Designing a nanobody against a bacterial DUF4345 protein

The site on this bacterial DUF4345 domain-containing protein poses a mixed chemical problem. A short loop carries an aspartate, a phenylalanine and small hydroxyl-bearing residues, while the adjoining helices add more hydrophobic surface. A binder has to cover the greasy groups while finding partners for the polar ones it takes out of water.

The target sequence is: MNKKTLYLIFNIAVWTPWGLACTLAPFLVTDIIGVKSLHPSGETDMRAMYGGFQLAMGLMALHALVNPRFFKSFVYALGVIGSCLALSRTYGLFIDDSFTTYTLGVLGYELFAGISGLVWLYSLSGQTTSNKASGRYQASS

The starting nanobody is: DVQLQASGGGSVQAGGSLRLSCVASQNGIDFNAMGWYRQVPGSQRERVALIFLGYEFYAGSVEGRFTISRDNAKNSIYLQMNNLKPEDSAVYYCRAYGDYDYWGQGTQVTVSS

Here is the predicted structure of the unmutated complex.
Amino acid sequence: MNKKTLYLIFNIAVWTPWGLACTLAPFLVTDIIGVKSLHPSGETDMRAMYGGFQLAMGLMALHALVNPRFFKSFVYALGVIGSCLALSRTYGLFIDDSFTTYTLGVLGYELFAGISGLVWLYSLSGQTTSNKASGRYQASS
Amino acid sequence: DVQLQASGGGSVQAGGSLRLSCVASQNGIDFNAMGWYRQVPGSQRERVALIFLGYEFYAGSVEGRFTISRDNAKNSIYLQMNNLKPEDSAVYYCRAYGDYDYWGQGTQVTVSS
């Protein structure tokens, strides 16, 4: 099993089960994260934001698994989203004094996702630039 | 089910020193971070010192005068307070972070001018 396949399977396992659980049972958001809705719109928002968004990340990883041409798109999404989540959570960690195991565990993954996604994206972009330059020289010759 | 026991408060003259202690009631719990907070009547609790991943963080008003330390074997923290000022007078609370955040009972520190 190659590194891309393992990476994608790992990310499917991280995003998809939790996203589905939060969509179907938003009390998990309340009980584990400590977020309460004020009225029915808030309950639905938890399903969409904690559930639907994470399902989308899982689906993108799955899509890249079955069609490798979408791998670059996935690491771009993961890298950008993971980095923004990690930055926001790091800020909140110190402002809200939220050093609980949940916050630190999720931050650990988000740092990994952001860094690994951006590093892989940069590597793939360098390869694309090299291939384009090589193709241009061949066409000129 | 986790209890934090804070002690070491008391009255001292300005320029004096006190050492606060906080000990967790249960062994085997590995806290992510521990810290000291203080509160004067009518104000919010403020973070005085925090120890996280071996790094120490201090409020600007106590930097250089207070030192936090942690004894991982005893699951305890200490706050050495030197060169105390009347504005340091407050109820001091210890706090620990694990699956939840836990607070100790307050211990009064009073610094006379």
């Amino acid at each position: 099993m190659n590194k891309k396949t393992l990476y994608l399977i790992f990310n499917i396992a991280v995003w998809t089960p939790w996203g589905l659980a939060c969509t179907l049972a938003p009390f998990l958001v309340t009980d584990i994260i400590g977020v309460k809705s004020l009225h029915p719109s808030g309950e639905t928002d938890m399903r969409a934001m904690y559930g639907g968004f994470q399902l989308a990340m899982g689906l993108m990883a799955l899509h890249a698994l079955v069609n490798p041409r979408f791998f670059k798109s996935f690491v771009y999404a993961l890298g950008v989203i993971g980095s923004c989540l990690a930055l926001s959570r790091t800020y909140g960690l110190f402002i809200d004094d939220s050093f609980t195991t949940y916050t630190l565990g999720v931050l650990g993954y988000e740092l990994f996702a952001g860094i690994s996604g951006l590093v892989w994206l940069y590597s793939l972009s360098g390869q694309t630039t090299s291939n384009k330059a090589s193709g241009r020289y061949q066409a000129s010759s | 089910d986790v209890q934090l026991q804070a002690s070491g408060g008391g009255s001292v003259q300005a320029g004096g020193s006190l050492r606060l202690s906080c000990v967790a009631s249960q062994n085997g719990i590995d806290f992510n971070a521990m810290g000291w907070y203080r509160q004067v009547p009518g104000s919010q609790r403020e973070r005085v010192a925090l120890i996280f991943l071996g790094y120490e963080f201090y409020a600007g008003s106590v930097e250089g005068r207070f030192t936090i330390s942690r004894d991982n074997a005893k699951n305890s923290i200490y706050l050495q307070m030197n060169n105390l000022k009347p504005e340091d007078s407050a109820v001091y609370y210890c706090r620990a972070y694990g699956d939840y955040d836990y607070w100790g009972q307050g211990t009064q520190v009073t610094v006379s001018s």

Residues are numbered sequentially along each chain, not by an antibody scheme. All structures and effects on binding here are computed, and none has been tested by experiment.

In the starting model, target Asp97 meets binder Tyr37, Arg47, Arg95 and Tyr97. Target Phe99 lies against binder Ala33, Leu50, Phe52 and Tyr97, and target Thr101 forms hydrogen bonds with binder Asn32, Gly98 and Asp99. Each variant is built on and compared with the best design so far, called the reference.

The first variant is Asn32Leu/Gly98Ile. Binder Asn32, in CDR1, hydrogen-bonds to target Thr101 and the backbone of target Phe99 and rests against target Leu104, while Gly98, in CDR3, bonds to Thr101 through its main chain. By the model, this variant is far less likely to bind. No reliable pose emerges. Leucine cannot make the amide's hydrogen bonds, and isoleucine may crowd the loop, but the two effects cannot be separated.

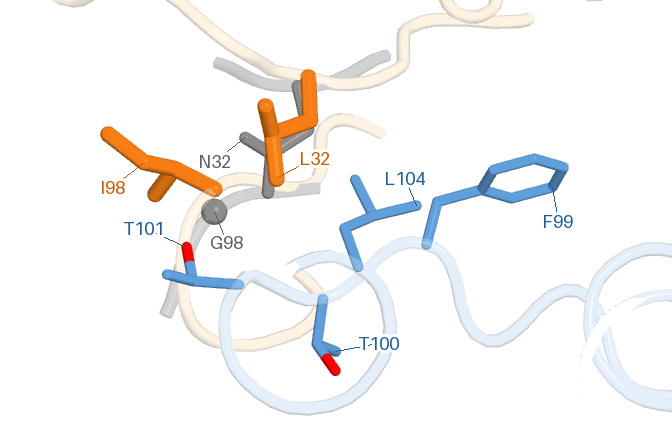
Asn32Leu/Gly98Ile is laid onto the earlier design's pose, with old side chains in gray, new ones in orange, and target Phe99, Thr100, Thr101 and Leu104 in blue. Dashes in these pictures mark polar contacts in a single prediction; some don't hold up in repeat predictions, and the text doesn't count them.

Arg95Gly changes the CDR3 arginine that forms a salt bridge with target Asp97. Predicted binding becomes much less likely, and the nanobody cannot be placed with confidence. Glycine takes away one of the carboxylate's positive partners and may also loosen the base of CDR3.

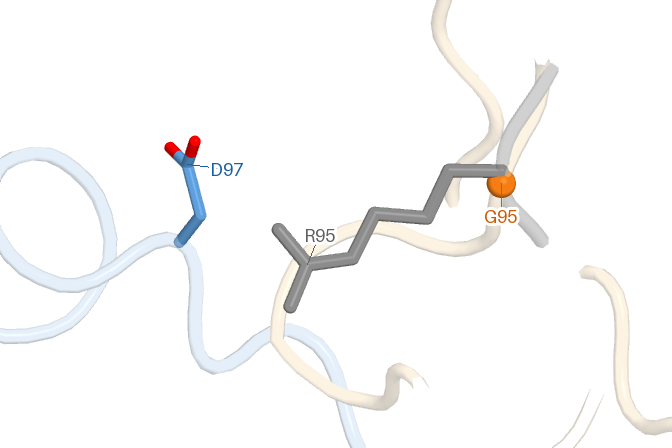
Arg95Gly is laid onto the earlier design's pose beside target Asp97.

In CDR2, Leu50Ser replaces a side chain that lies against target Phe99. The model rates the variant far less likely to bind and gives no dependable arrangement of the complex. A small polar serine would probably leave part of the target's ring uncovered.

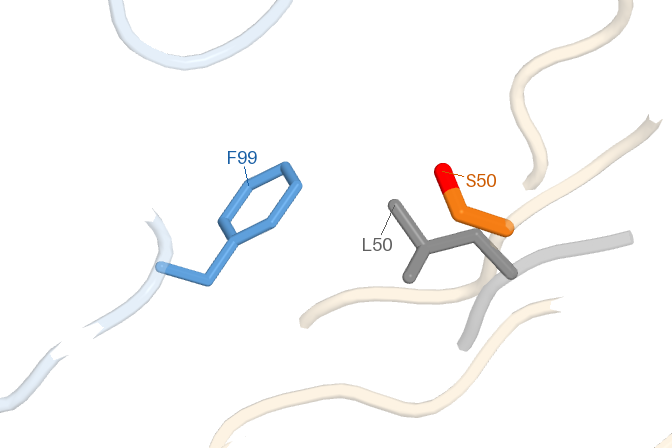
Leu50Ser is shown with target Phe99.

Tyr97Asp alters the CDR3 ring that contacts both Asp97 and Phe99 of the target. The computed chance of binding falls steeply. There is no trustworthy pose to inspect, but the change removes an aromatic surface and would put a negative charge near the target's own carboxylate.

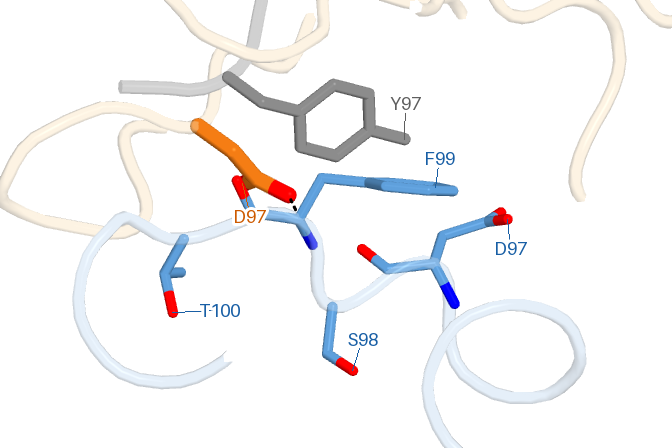
Tyr97Asp appears with target Asp97, Ser98, Phe99 and Thr100.

Leu50Met/Asp101Gly changes the leucine beside target Phe99 along with a CDR3 aspartate that only grazes target Thr100. This pair is far less likely to bind in the model, which settles on no clear pose. Flexible methionine may fit the ring poorly, or glycine may make CDR3 too mobile; either or both could be responsible.

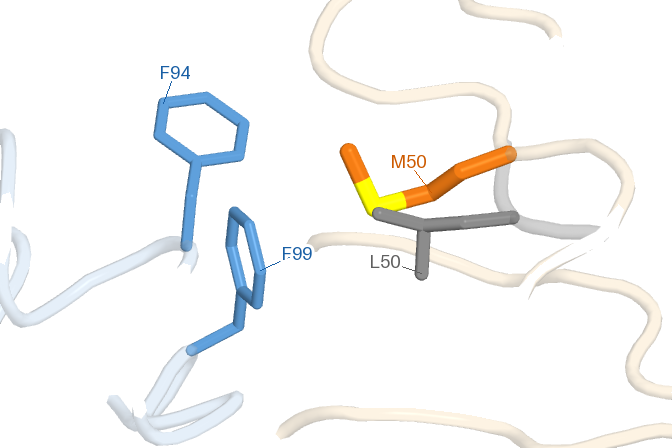
The Leu50Met change is shown with target Phe94 and Phe99.

Gly98Tyr/Asp101Ser, still on the starting design, replaces the glycine whose backbone bonds to target Thr101 and the aspartate at the edge of target Thr100. The model finds this variant more likely to bind, and it becomes the reference. Binder Tyr98 keeps the hydrogen bond between the two main chains, Ser101 makes no steady contact, and Asp99 loses its bond to target Thr101. These contacts do not explain the gain. Tyrosine may restrain the loop better than glycine, but neither change is tested alone.

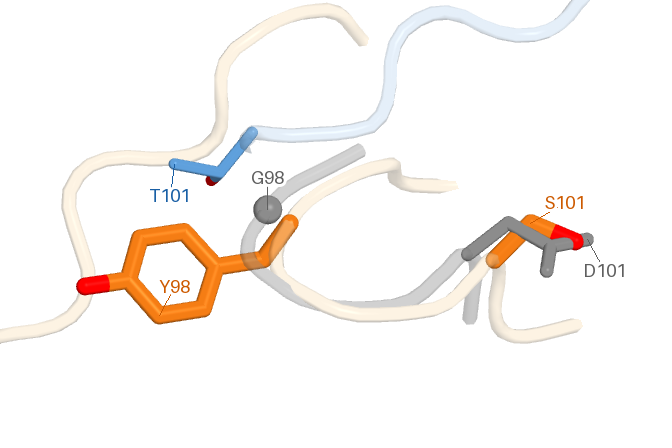
Gly98Tyr/Asp101Ser is shown with target Thr101.

Gly28Asp puts a charge at a CDR1 position with no lasting target contact. The predicted likelihood of binding is about the same, so the reference keeps glycine. Aspartate makes no steady contact either, presumably because it lies outside the interface.

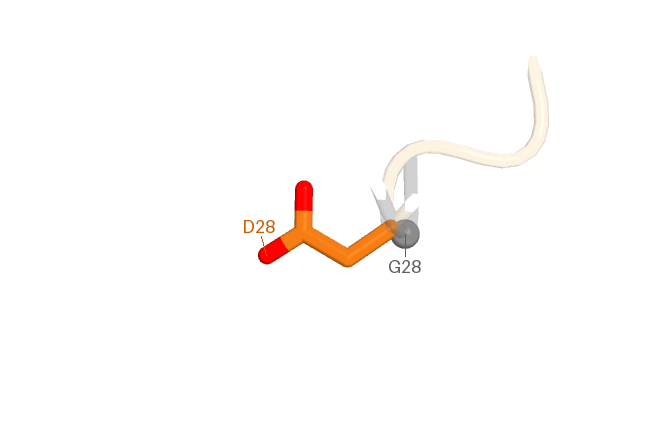
Gly28Asp is shown with no target residue near enough to draw.

Tyr97Trp enlarges the binder ring that spans target Asp97 and Phe99. By the model, binding is more likely, and the change is carried into the reference. Tryptophan retains both packing contacts and adds a hydrogen bond to the backbone of target Asp97. The indole probably suits this spot because it offers a broad flat face together with an NH donor.

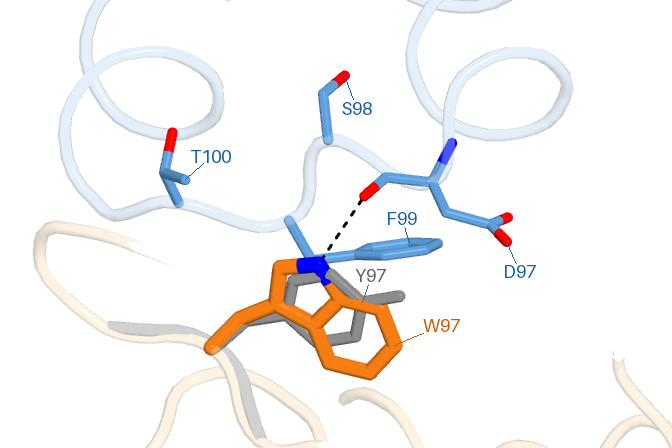
Tyr97Trp appears with target Asp97, Ser98, Phe99 and Thr100.

Leu50Ile moves the branch point of the side chain next to target Phe99. The modelled prospect of binding hardly shifts, and leucine stays. Isoleucine still touches the ring. Elsewhere, binder Arg47 trades its packing against target Asp97 for a hydrogen bond to the backbone of target Phe94, binder Phe52 loses a contact with target Leu93, and binder Arg95 loses its salt bridge. That last loss is tolerated here, which suggests that Arg95Gly cost more than the salt bridge alone.

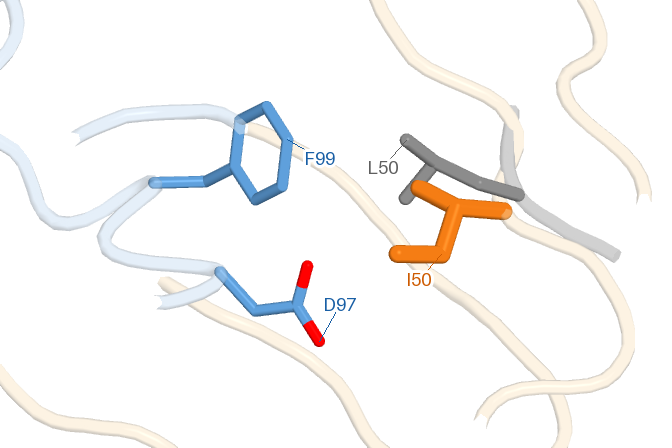
Leu50Ile is shown with target Asp97 and Phe99.

Phe57Tyr adds a hydroxyl to a CDR2 ring that just brushes target Phe94. The variant is about as likely to bind as the reference, by the model, and is not kept. Tyrosine does sit more fully against Phe94, but this peripheral contact seems to be worth little.

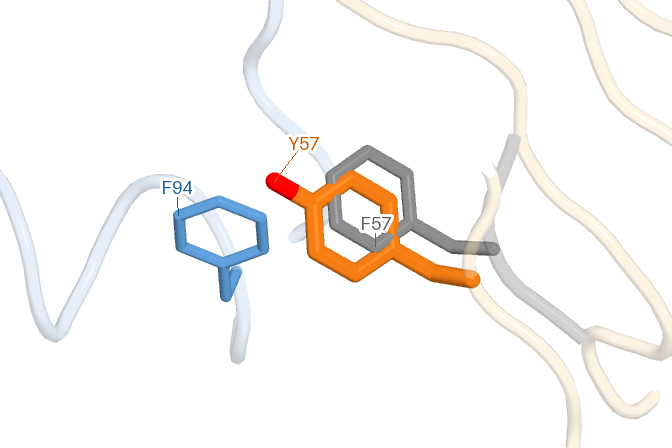
Phe57Tyr is shown beside target Phe94.

Asp99Pro changes a CDR3 residue that now only skims target Thr100 and Thr101. The model judges it less likely to bind. Proline takes over the main-chain hydrogen bond with Thr101, binder Tyr98 loses its backbone bonds to that residue, and binder Tyr37 gains packing against target Asp97. The rigid proline probably shifts the loop into a less favorable register.

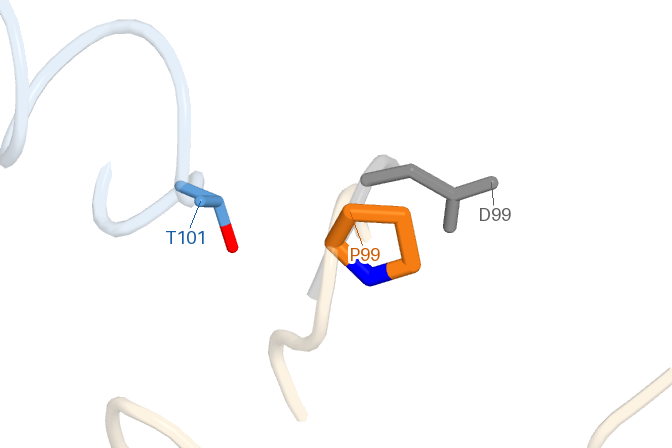
Asp99Pro is shown with target Thr101.

Trp97Met/Tyr100Lys replaces the indole that engages target Asp97 and Phe99, plus a CDR3 tyrosine in faint contact with target Asp31 and Thr100. Binding is predicted to be less likely. Methionine still reaches Phe99 but loses both the packing and the hydrogen bond at Asp97, and lysine only grazes Thr100, forming no salt bridge with Asp31. Losing the indole is a plausible cause, although the lysine may contribute.

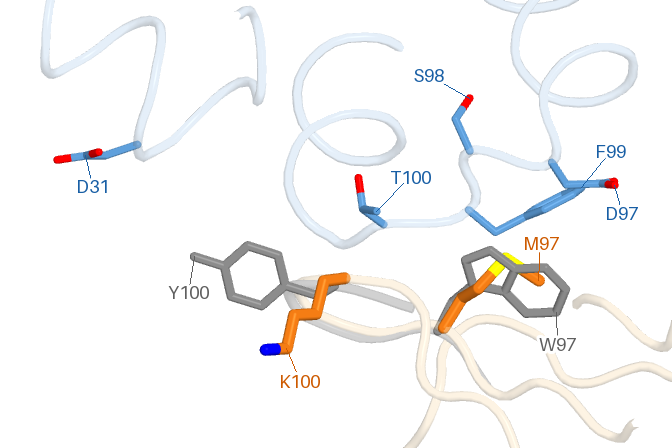
Trp97Met/Tyr100Lys appears with target Asp31, Asp97, Ser98, Phe99 and Thr100.

Phe52Ser changes the CDR2 ring that rests against target Leu93, Phe99 and Leu104. This variant comes out far less likely to bind in the model. Serine scarcely reaches Phe99 and loses the two leucines. Binder Tyr37 gains packing against target Asp97 and binder Arg47 bonds to the backbone of target Phe94, but these apparently cannot make up for uncovering the hydrophobic patch.

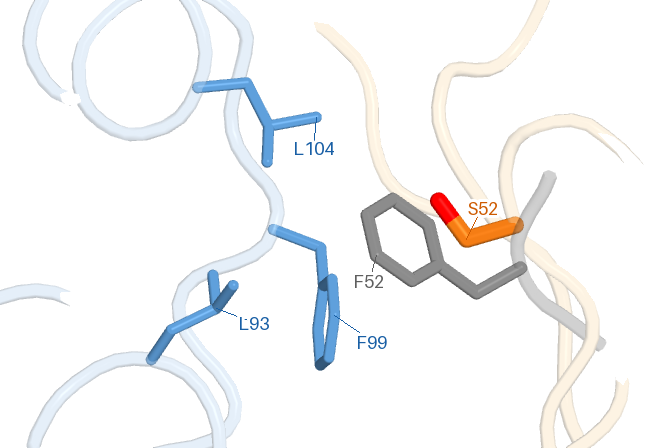
Phe52Ser is shown with target Leu93, Phe99 and Leu104.

Asp99Asn neutralizes the binder aspartate on the fringe of target Thr100 and Thr101. The model sees essentially no difference in the likelihood of binding, and the reference stands. Asparagine makes the same faint contacts. The charge therefore seems unimportant, which supports a backbone explanation for the proline result.

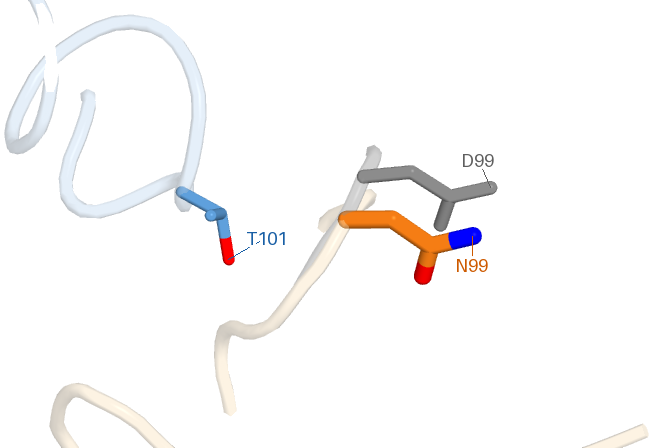
Asp99Asn is shown with target Thr101.

Phe52Trp places a larger ring where phenylalanine covers target Leu93, Phe99 and Leu104. Predicted binding is about equally likely, so phenylalanine remains. Tryptophan keeps those contacts and also reaches target Phe94, suggesting that the smaller ring already covers the part of the patch that matters.

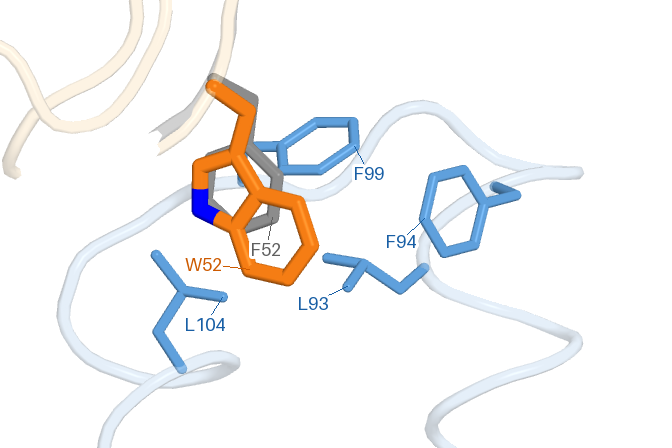
Phe52Trp appears with target Leu93, Phe94, Phe99 and Leu104.

The best design overall carries Tyr97Trp/Gly98Tyr/Asp101Ser. By the model it is far more likely to bind than the starting nanobody, although confidence in its predicted interface is only moderate.

Its sequence is: DVQLQASGGGSVQAGGSLRLSCVASQNGIDFNAMGWYRQVPGSQRERVALIFLGYEFYAGSVEGRFTISRDNAKNSIYLQMNNLKPEDSAVYYCRAWYDYSYWGQGTQVTVSS

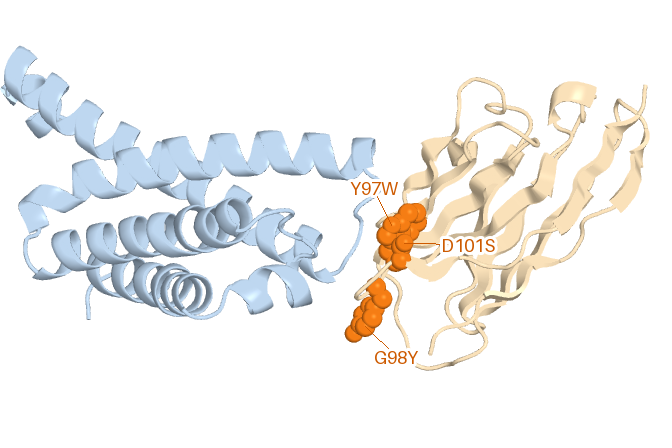
The whole final complex is shown with the target in pale blue, the binder in pale orange, and the side chains that differ from the start as orange spheres.

The predictions favor a binder that surrounds target Phe99 with hydrophobic side chains. Alongside binder Ala33, that means leucine or isoleucine at position 50 and phenylalanine or tryptophan at 52, where the ring also covers target Leu93 and Leu104. At binder position 97 they favor tryptophan, which packs against Phe99 while hydrogen-bonding to the target backbone. The best model meets target Asp97 with binder Tyr37, Arg47 and Arg95, and holds target Thr101 with binder Asn32 and the main chain of residue 98, where tyrosine is favored in combination with Ser101.

The binder changes to avoid, on these predictions, are serine at 50 or 52, aspartate at 97, glycine at 95 and proline at 99. Extra contact with target Phe94, or a change of charge at binder position 28 or 99, is expected to make little difference.